Side-chain swaps in an antibody Fv modelled against a SUI1 domain-containing protein

The starting design is an antibody Fv that sits across a mostly helical surface of a SUI1 domain-containing protein from a Marinimicrobia bacterium. The target shown may be one domain of that protein.

Target: MEEIPNREQNLRIHLDRKVGGKVLTVIRGYRGTSERLKELGKYLRSSCSTGGSVKNNEILIQGNFREKVRDLLQTKGYQAKLSGG

Starting design: VH: QVQLVQSGAEVKKPGASVKVSCKASGYDINKYLISWVRQAPGQGIEWMGWIIARYDVANYAQKVQGRVTMTTDRSTSTAYMDLRSLRSDDTAVYYCARGPLFSSGSESPLDRIDVWGQGTTVTVSS VL: DVVMTQSPLSLPVTLGQPASISCRSSQSYDPEYGNTSLNWFQQRPGQSPRRLIYKISNRDSGVPDRFSGSGSGTDFTLKISRVEAEDVGFYYCMQAYGGLLTFGGGTKVEIK

In silico complex, binder last:
């Protein structure tokens, strides 16, 4: 899959609510290589001091970090919106 | 009005550390990032890193990685840049500068520097 | 690492004449180092830098309309349509992308 500039990405940041009141912050809509996505996922997990994974072309961050993730993505040059709830 | 006011000039010896302060006023420091840059005499501008006060997240330029620490004190709206193991080529004017974030209402995710501090001269000499 | 190359390094100009400063980015296809955040800064003698142009061509508040920015890809230009005495100083391009900020080497504008 061909790489595109970060500014041309249109990322969506969702909250997935789990049983027991726990939540995941999920970043969807990435267009590019799996390697680049995994690097971004590592950066976001480390910056939020939490766990997570990269699955099905999505980044999963444990906890409610929607605003923090959006600001961090901005520092990397991504376009990102808060979606869903 | 938006202002960044930096601490005064410093004279240091090689091997010492310097901590420059940058007091923000006229805006909410938690909605912006602070970048630190420096300018050696007769030279261009070199970026050192940035910090986001709200999240206590910093990113450092590789050239100074391992020698620099950037922090904020949100109760006093002050950012700090601590540079260790000083060398003569660290002699420069150091500037703090702010940049907008999405949380400050910015629609431009790449606009990183809009207001500058007045600069702090650090002289490293034996 | 991205390198931002400015030319010329020194630009002597006659008052009232145009001036043109070039900035070239070393990266053309790296997704993280795109060029939409290309800024221009002015540093008058003895002063801190101030922003003139952001996002390639947008003038900052209070910047005279004799300053204009243009460019795309890896090549960018700052133009001063008619140089005035207060325009003396250094001019820097800067690219902010991927969490990194990279400045050009600077161009000294002076009146000959």
């Amino acid at each position: 899959m061909e790489e595109i500039p970060n500014r041309e990405q249109n990322l969506r940041i969702h909250l997935d609510r789990k049983v027991g009141g726990k939540v995941l912050t999920v970043i969807r809509g990435y267009r590019g290589t799996s390697e680049r996505l995994k690097e971004l996922g590592k950066y976001l997990r480390s910056s939020c001091s939490t766990g997570g994974s990269v699955k099905n072309n999505e980044i999963l961050i444990q906890g409610n970090f929607r605003e923090k993730v959006r600001d961090l993505l901005q520092t990397k040059g991504y376009q990102a919106k808060l979606s869903g709830g | 009005q938006v202002q960044l006011v930096q601490s005064g000039a410093e004279v240091k010896k090689p091997g010492a550390s310097v901590k420059v302060s940058c007091k923000a006023s006229g805006y909410d420091i938690n909605k912006y990032l602070i970048s630190w840059v420096r300018q050696a005499p007769g030279q261009g501008i070199e970026w050192m890193g940035w910090i986001i006060a709200r999240y206590d997240v910093a990113n450092y330029a590789q050239k100074v990685q391992g020698r620099v620490t950037m922090t904020t004190d949100r109760s006093t709206s002050t950012a700090y840049m601590d540079l260790r193991s000083l060398r003569s080529d660290d002699t420069a004017v150091y500037y703090c500068a702010r940049g907008p974030l999405f949380s400050s209402g910015s629609e431009s995710p790449l606009d990183r520097i809009d207001v500058w501090g007045q600069g702090t001269t650090v002289t490293v000499s034996s | 690492d991205v390198v931002m190359t400015q030319s010329p390094l020194s630009l002597p100009v006659t008052l009232g004449q145009p001036a043109s400063i070039s900035c070239r980015s070393s990266q053309s296809y790296d997704p993280e180092y795109g060029n939409t955040s290309l800024n221009w800064f002015q540093q008058r003698p003895g002063q801190s830098p101030r922003r003139l142009i952001y996002k390639i061509s947008n003038r900052d508040s209070g910047v005279p309309d004799r300053f204009s920015g243009s460019g795309s890809g890896t090549d960018f230009t700052l133009k001063i349509s008619r140089v005035e005495a207060e325009d003396v100083g250094f001019y820097y391009c800067m690219q902010a992308y991927g969490g990194l900020l990279t400045f050009g080497g600077g161009t000294k504008v002076e009146i000959k």

Numbering runs sequentially along each chain rather than following an antibody scheme. Heavy-chain CDR-H2 and CDR-H3 lie along the target helix spanning Glu67 to Lys76, while light-chain CDR-L1 reaches target Arg7 and Arg36. All structures and outcomes here are computed, not measured, and real binding may differ. Each design is built on the current lead, initially the starting design, and its swaps are kept only if it takes the lead.

The first swap is light-chain Tyr97Phe, in CDR-L3, where the tyrosine grazes target Pro5 and Arg7. Introduced into the current lead, it produces no net change in predicted binding and is not kept. The phenylalanine makes no lasting target contact, and the hydroxyl appears to contribute little.

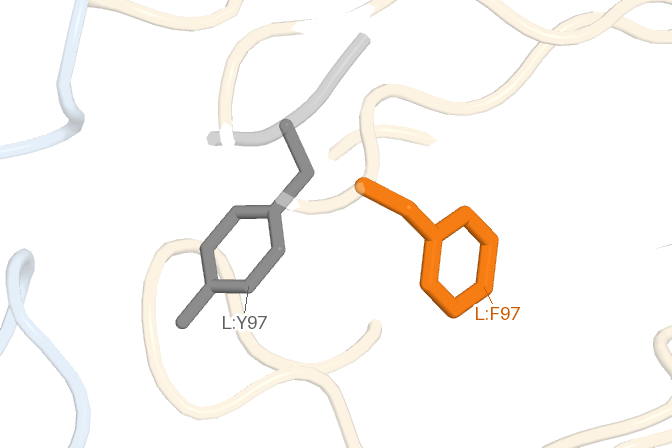
Light-chain Tyr97Phe, with the old binder laid onto the new pose and no target residue near enough to draw; close-ups show old side chains gray, new ones orange and target residues blue. These views use one predicted model apiece and draw its polar contacts as dashes; the text goes by what most predictions agree on, which may be fewer bonds.

Heavy-chain Ile52, in CDR-H2, lightly touches target Leu72 and Thr75. When Ile52Thr is introduced, predicted binding declines sharply, and the model cannot place the antibody reliably. So slight a contact does not explain the loss, though the isoleucine may support the loop or shield a nonpolar patch in a way that smaller, polar threonine cannot.

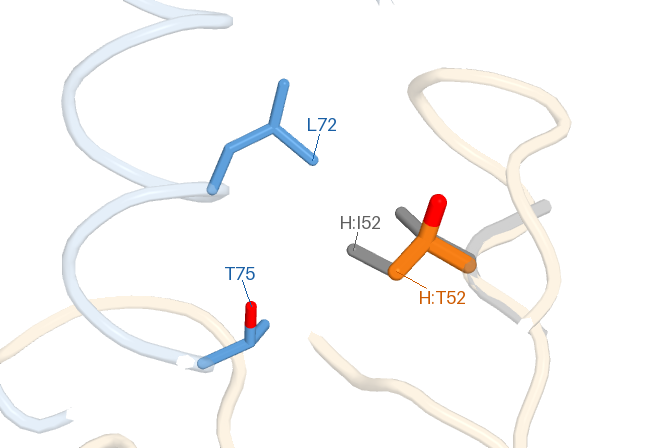
Heavy-chain Ile52Thr, laid onto the earlier pose, with target Leu72 and Thr75.

The next design combines heavy-chain Val57Ser and Ser103Phe with light-chain Asn35Gly. Val57 rests on target Leu72, Ser103 hydrogen-bonds to target Asp71 through backbone and side chain, and Asn35 has no regular partner. After these swaps, the predicted affinity is much lower, with no dependable pose. Losing either a nonpolar contact or a hydroxyl could matter, but the effects cannot be separated.

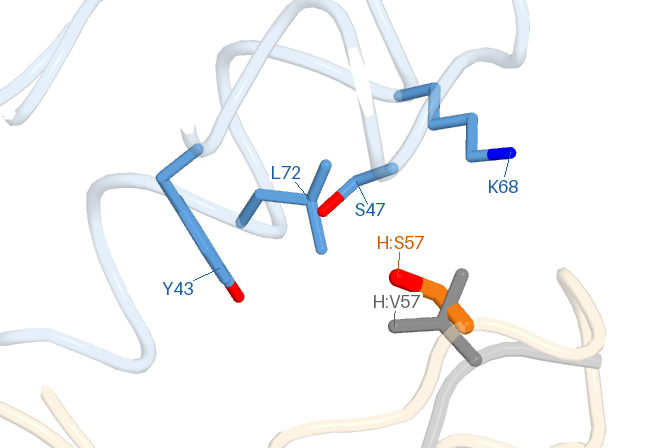
Heavy-chain Val57Ser with target Tyr43, Ser47, Lys68 and Leu72.

Heavy-chain Tyr55Ala comes with heavy-chain Ser108His. The tyrosine lies against target Lys68 and Asp71 and hydrogen-bonds to the latter, while Ser108 makes a backbone hydrogen bond to target Gln74. Modelling suggests that the pair greatly loosens binding, leaving the placement uncertain. Alanine offers neither ring nor hydroxyl, although the bulkier histidine may also contribute.

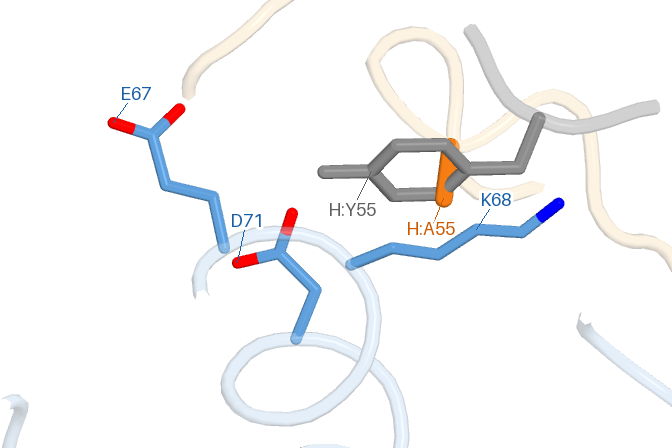
Heavy-chain Tyr55Ala with target Glu67, Lys68 and Asp71.

Heavy-chain Arg54Asn and Ser103Gly alter the partners of two target acids: Arg54 forms a salt bridge with Glu67, and Ser103 bonds to Asp71. Together they produce a large loss in predicted binding, and no trustworthy complex emerges. Removing a positive charge and a hydroxyl plausibly leaves these carboxylates poorly matched.

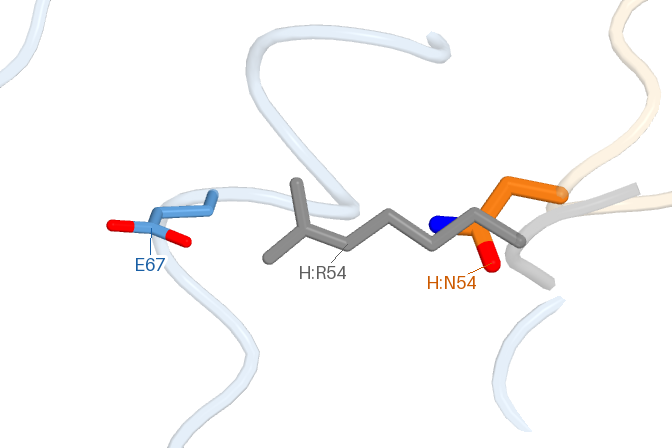
Heavy-chain Arg54Asn with target Glu67.

Heavy-chain Phe102, in CDR-H3, leans on target Arg70 and Gln74, and its backbone bonds to Asp71 and Gln74. When Phe102Arg is introduced, predicted binding improves, and this design becomes the current lead. The pose shifts, and the arginine lies against target Arg70 despite their like charges. That contact does not explain the gain, though a positive charge near target Asp71 may help.

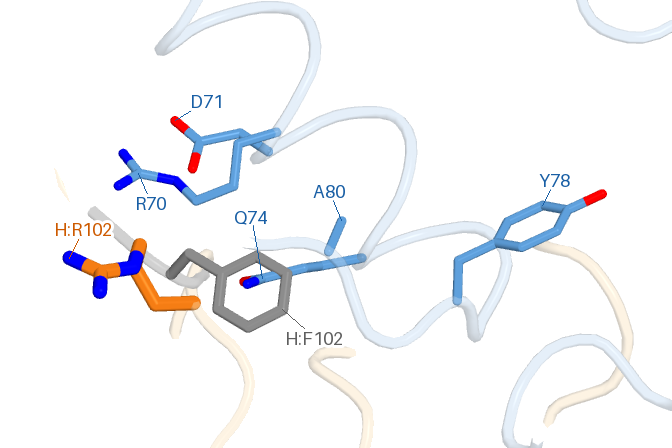
Heavy-chain Phe102Arg with target Arg70, Asp71, Gln74, Tyr78 and Ala80.

Next door, heavy-chain Leu101 packs against target Asp71. After Leu101Met, the predicted affinity is lower. Methionine keeps that contact and adds a backbone hydrogen bond to target Thr75, and heavy-chain Arg102 gains a salt bridge with Asp71. However, light-chain Glu32 loses its bridge to target Arg36. That loss, or methionine's greater flexibility, may outweigh the additions.

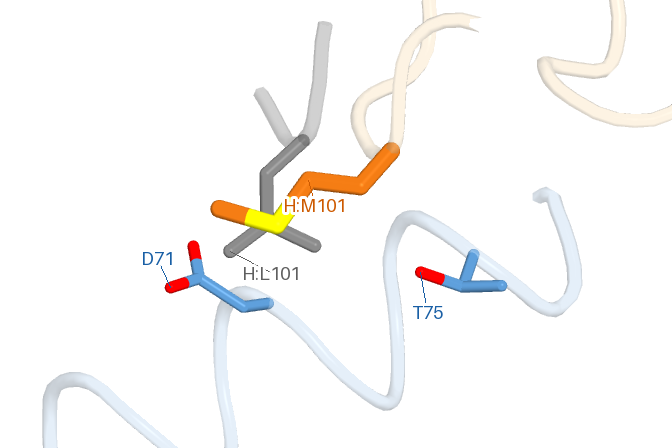
Heavy-chain Leu101Met with target Asp71 and Thr75.

Heavy-chain Tyr55Phe and Leu110Phe are joined by light-chain Ser37Tyr. Tyr55 holds target Lys68 and Asp71, whereas Leu110 only brushes target Thr75 and Ser37 only brushes Arg7. Modelling suggests that the combination loosens binding severely, without a settled pose. Phenylalanine at heavy-chain 55 cannot hydrogen-bond to Asp71, but crowding by the added rings is also possible.

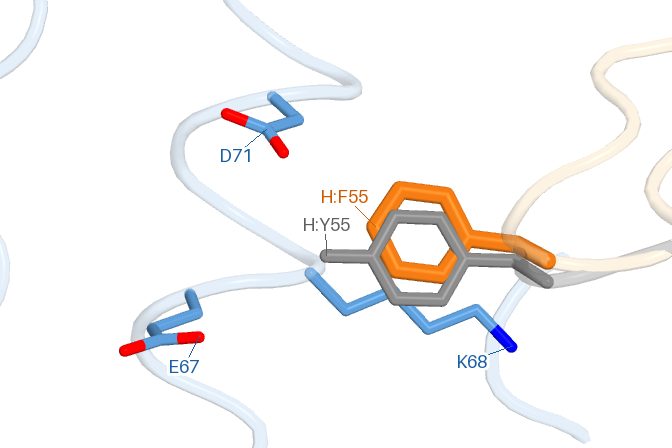
Heavy-chain Tyr55Phe with target Glu67, Lys68 and Asp71.

Heavy-chain Tyr55Val changes the same partner of target Lys68 and Asp71 on its own. It produces a large loss in predicted binding, again with no reliable placement. This isolates the position, and suggests that a short nonpolar side chain cannot replace the tyrosine's reach and hydrogen bond.

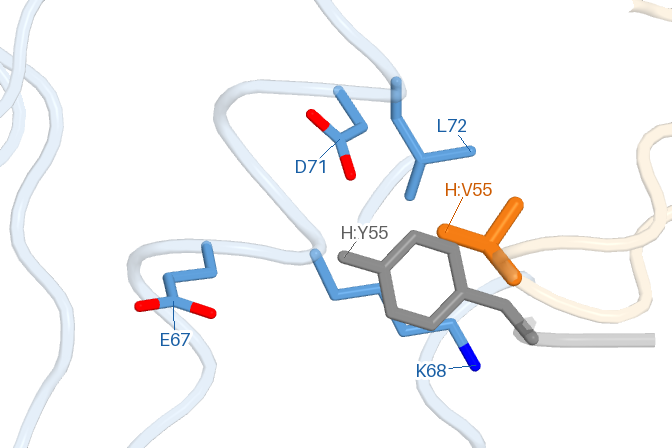
Heavy-chain Tyr55Val with target Glu67, Lys68, Asp71 and Leu72.

Heavy-chain Ser106Gly accompanies light-chain Gly34Asp and Gly98Asp. Ser106 has no consistent contact, Gly34 in CDR-L1 skims target Pro5, and Gly98 in CDR-L3 makes a backbone hydrogen bond to target Lys76. When these swaps are introduced, predicted binding improves greatly, and all pass into the current lead. Asp34 forms a salt bridge with target Arg7. Asp98 keeps the backbone bond, bridges to target Arg36 and Lys76, and hydrogen-bonds to Asn6. Gly106 remains free of the target, and light-chain Glu32 leaves Asn6. Matching acids to this basic patch is the likely benefit, though no swap is isolated.

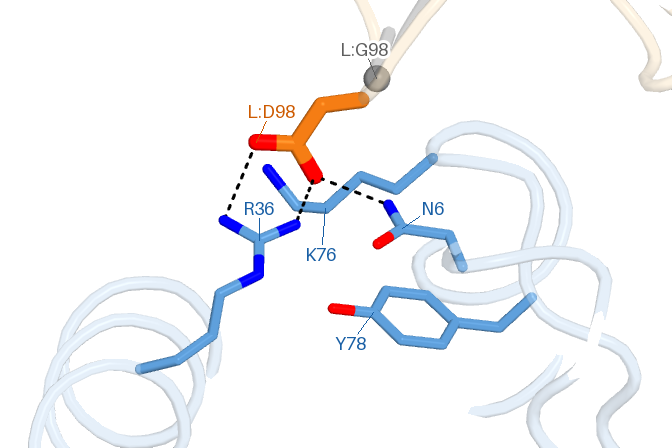
Light-chain Gly98Asp with target Asn6, Arg36, Lys76 and Tyr78.

Heavy-chain Ser108Asp is paired with light-chain Asp98Thr. Ser108 now just grazes target Gln74, Thr75 and Gly77, while Asp98 engages Asn6, Arg36 and Lys76. After both swaps, the predicted affinity is much lower. The pose shifts, Thr98 only skims Asn6 and Lys76, and Asp108 finds no partner. Heavy-chain Pro109 also leaves the helix. The lost salt bridges are a likely cause, perhaps compounded by the unpaired acid.

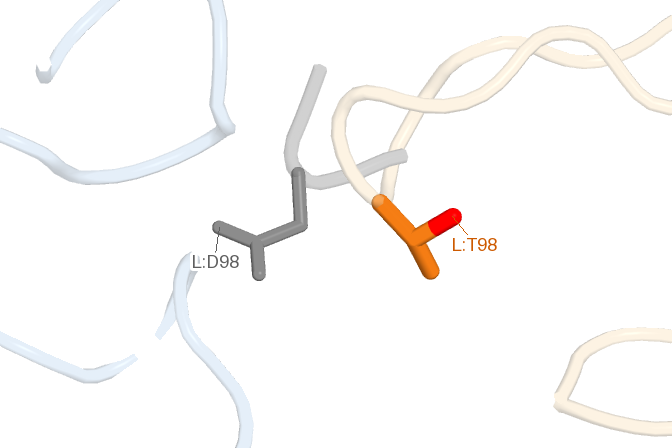
Light-chain Asp98Thr, with the old binder laid onto the new pose and no target residue near enough to draw.

Heavy-chain Val57Ala and light-chain Asp34Gly trim residues that contact target Leu72 and Arg7, respectively. The modelled complex suggests that they loosen binding. Alanine hardly reaches Leu72, although heavy-chain Trp50 and Ile52 now pack there. Glycine gives up Arg7, and light-chain Asp98 loses its bond to Asn6 and its bridge to Lys76. Weaker packing and weaker charge pairing may both contribute.

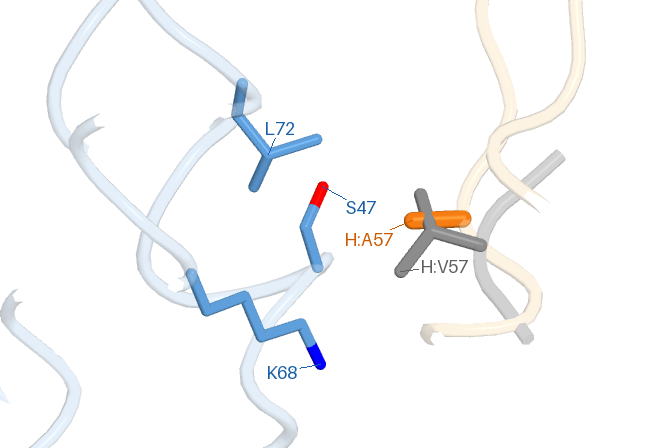
Heavy-chain Val57Ala with target Ser47, Lys68 and Leu72.

Heavy-chain Pro109, in CDR-H3, sits against target Gln74 and Thr75. Introduced into the current lead, Pro109Asn produces a loss in predicted binding. Asparagine holds no steady contact. Some packing is gained elsewhere, but heavy-chain Leu110 leaves Thr75 and heavy-chain Arg54 loses its bridge to Glu67. The proline ring probably both covers the helix and steadies the loop.

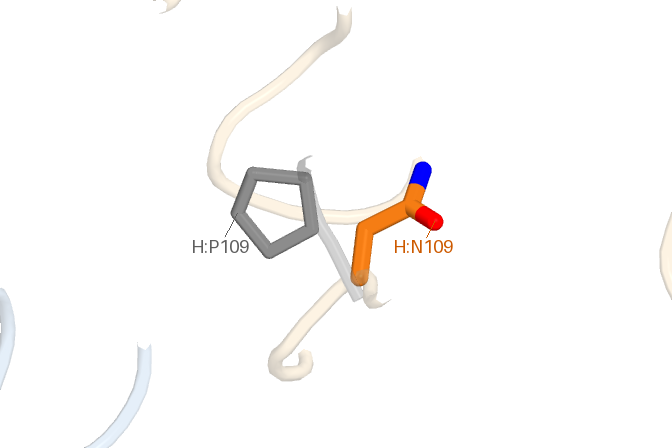
Heavy-chain Pro109Asn, with the old binder laid onto the new pose and no target residue near enough to draw.

Light-chain Asp34Ala and Asp98Glu change the partner of target Arg7 and that of Asn6, Arg36 and Lys76. When they are introduced, predicted binding holds about steady, and the lead is unchanged. Ala34 makes no regular contact. Glu98 rests on Asn6 and bonds to its backbone, while light-chain Gly99 gains a backbone bond to Lys76. The salt bridges at both positions vanish, so they are not individually indispensable; a negative charge near the basic patch may suffice.

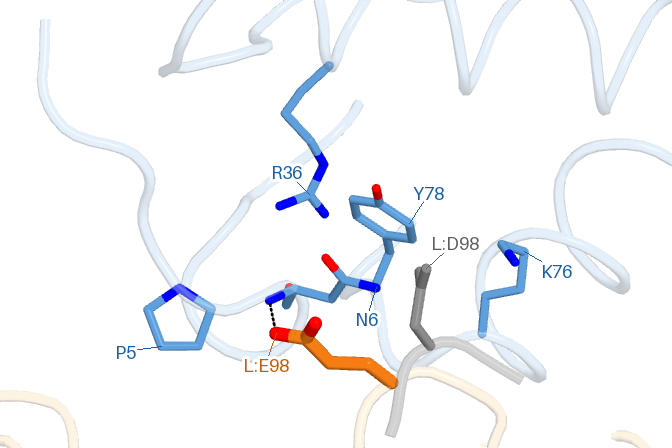
Light-chain Asp98Glu with target Pro5, Asn6, Arg36, Lys76 and Tyr78.

Another design combines heavy-chain Val57Ile and Leu110Ser with light-chain Asp98Ser. Val57 packs on target Leu72, Leu110 on Thr75, and Asp98 pairs with the basic patch. After these swaps, the predicted affinity is far lower. Isoleucine extends its reach to target Ser47 and Lys68, but Ser110 loses Thr75, heavy-chain Pro109 comes off the helix, and Ser98 merely rests on Asn6. The lost charge and packing probably outweigh anything isoleucine adds.

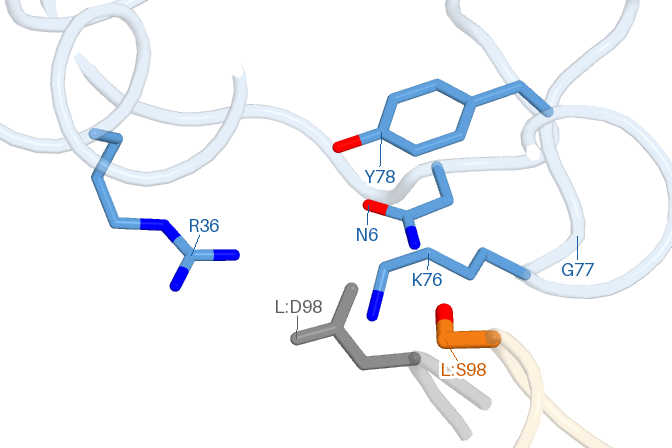
Light-chain Asp98Ser with target Asn6, Arg36, Lys76, Gly77 and Tyr78.

Heavy-chain Leu101Phe comes with heavy-chain Asp111Thr. Leu101 lies against target Asp71, and Asp111 has no lasting target contact. The modelled complex suggests that the pair tightens binding, and it becomes the current lead. Phe101 keeps the packing and adds backbone hydrogen bonding to target Thr75, while heavy-chain Arg102 settles against Asp71. Thr111 makes no steady contact. Methionine also bonded to Thr75, so that bond alone is an unlikely explanation. The rigid ring may seat the loop better, or removing the acid may help.

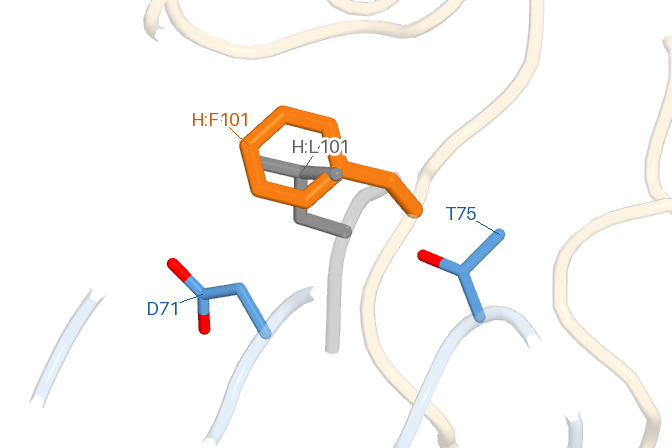
Heavy-chain Leu101Phe with target Asp71 and Thr75.

Heavy-chain Phe101Leu is combined with light-chain Asp34Gly and Asp98Leu. Phe101 contacts target Asp71 and Thr75, Asp34 now only grazes Arg7, and Asp98 engages Asn6, Arg36 and Lys76. The combination produces a large loss in predicted binding. Leu101 keeps only a backbone bond to Thr75, Gly34 bonds to Arg7 through its backbone, and Leu98 has no steady partner. Heavy-chain Arg54 also moves from Glu67 to Asp71. Removing both acids from the basic patch probably contributes, alongside the lost ring.

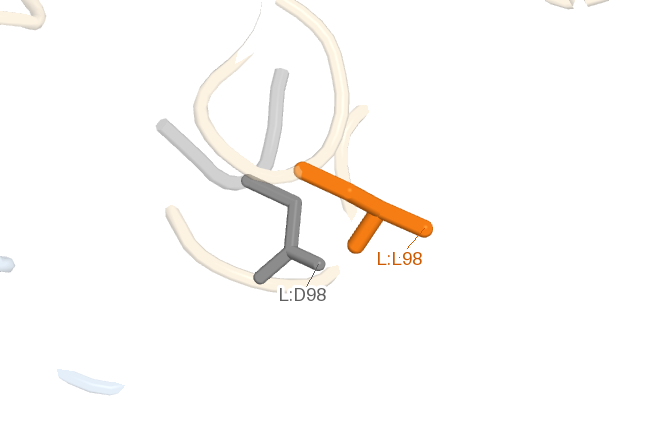
Light-chain Asp98Leu, with the old binder laid onto the new pose and no target residue near enough to draw.

The best design overall carries heavy-chain Leu101Phe, Phe102Arg, Ser106Gly and Asp111Thr, with light-chain Gly34Asp and Gly98Asp. It is predicted to bind far better than the start, with a confidently modelled interface.

Final design: VH: QVQLVQSGAEVKKPGASVKVSCKASGYDINKYLISWVRQAPGQGIEWMGWIIARYDVANYAQKVQGRVTMTTDRSTSTAYMDLRSLRSDDTAVYYCARGPFRSSGGESPLTRIDVWGQGTTVTVSS VL: DVVMTQSPLSLPVTLGQPASISCRSSQSYDPEYDNTSLNWFQQRPGQSPRRLIYKISNRDSGVPDRFSGSGSGTDFTLKISRVEAEDVGFYYCMQAYDGLLTFGGGTKVEIK

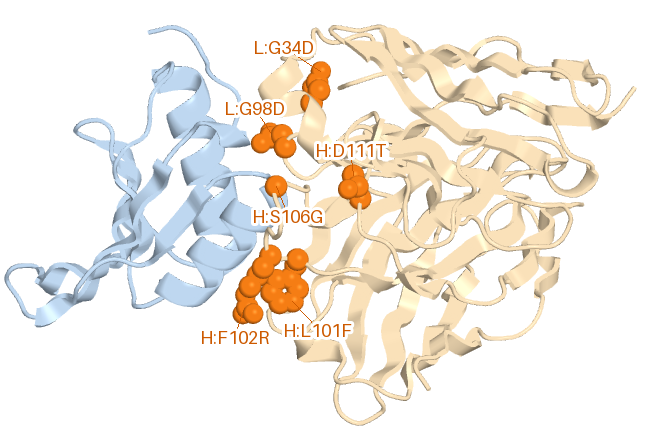
The final complex, with the target pale blue, the binder pale orange and side chains that differ from the start as orange spheres.

Along the target helix, the predictions favor polar partners for the acids and nonpolar cover beside them. Heavy-chain Tyr55 packs on Lys68 and hydrogen-bonds to Asp71, while heavy-chain Arg54 and Arg102 form salt bridges with Glu67 and Asp71 in the final model. Heavy-chain Val57 covers Leu72, and heavy-chain Trp50, Pro109 and Leu110 surround Thr75. Phenylalanine is preferred at heavy-chain 101, at least alongside Thr111.

At the basic patch, the predictions favor an acid at light-chain 98, facing target Asn6, Arg36 and Lys76. Aspartate makes the direct salt bridges, and glutamate appears tolerated, while the acid at light-chain 34 seems less essential. The clearest swaps to avoid are heavy-chain Ile52Thr, Tyr55Val, Leu101Met and Pro109Asn, each unfavorable alone. Combined swaps also argue, less directly, against other replacements of heavy-chain Tyr55, against shrinking heavy-chain Val57 or Leu110, and against replacing light-chain Asp98 with a neutral side chain.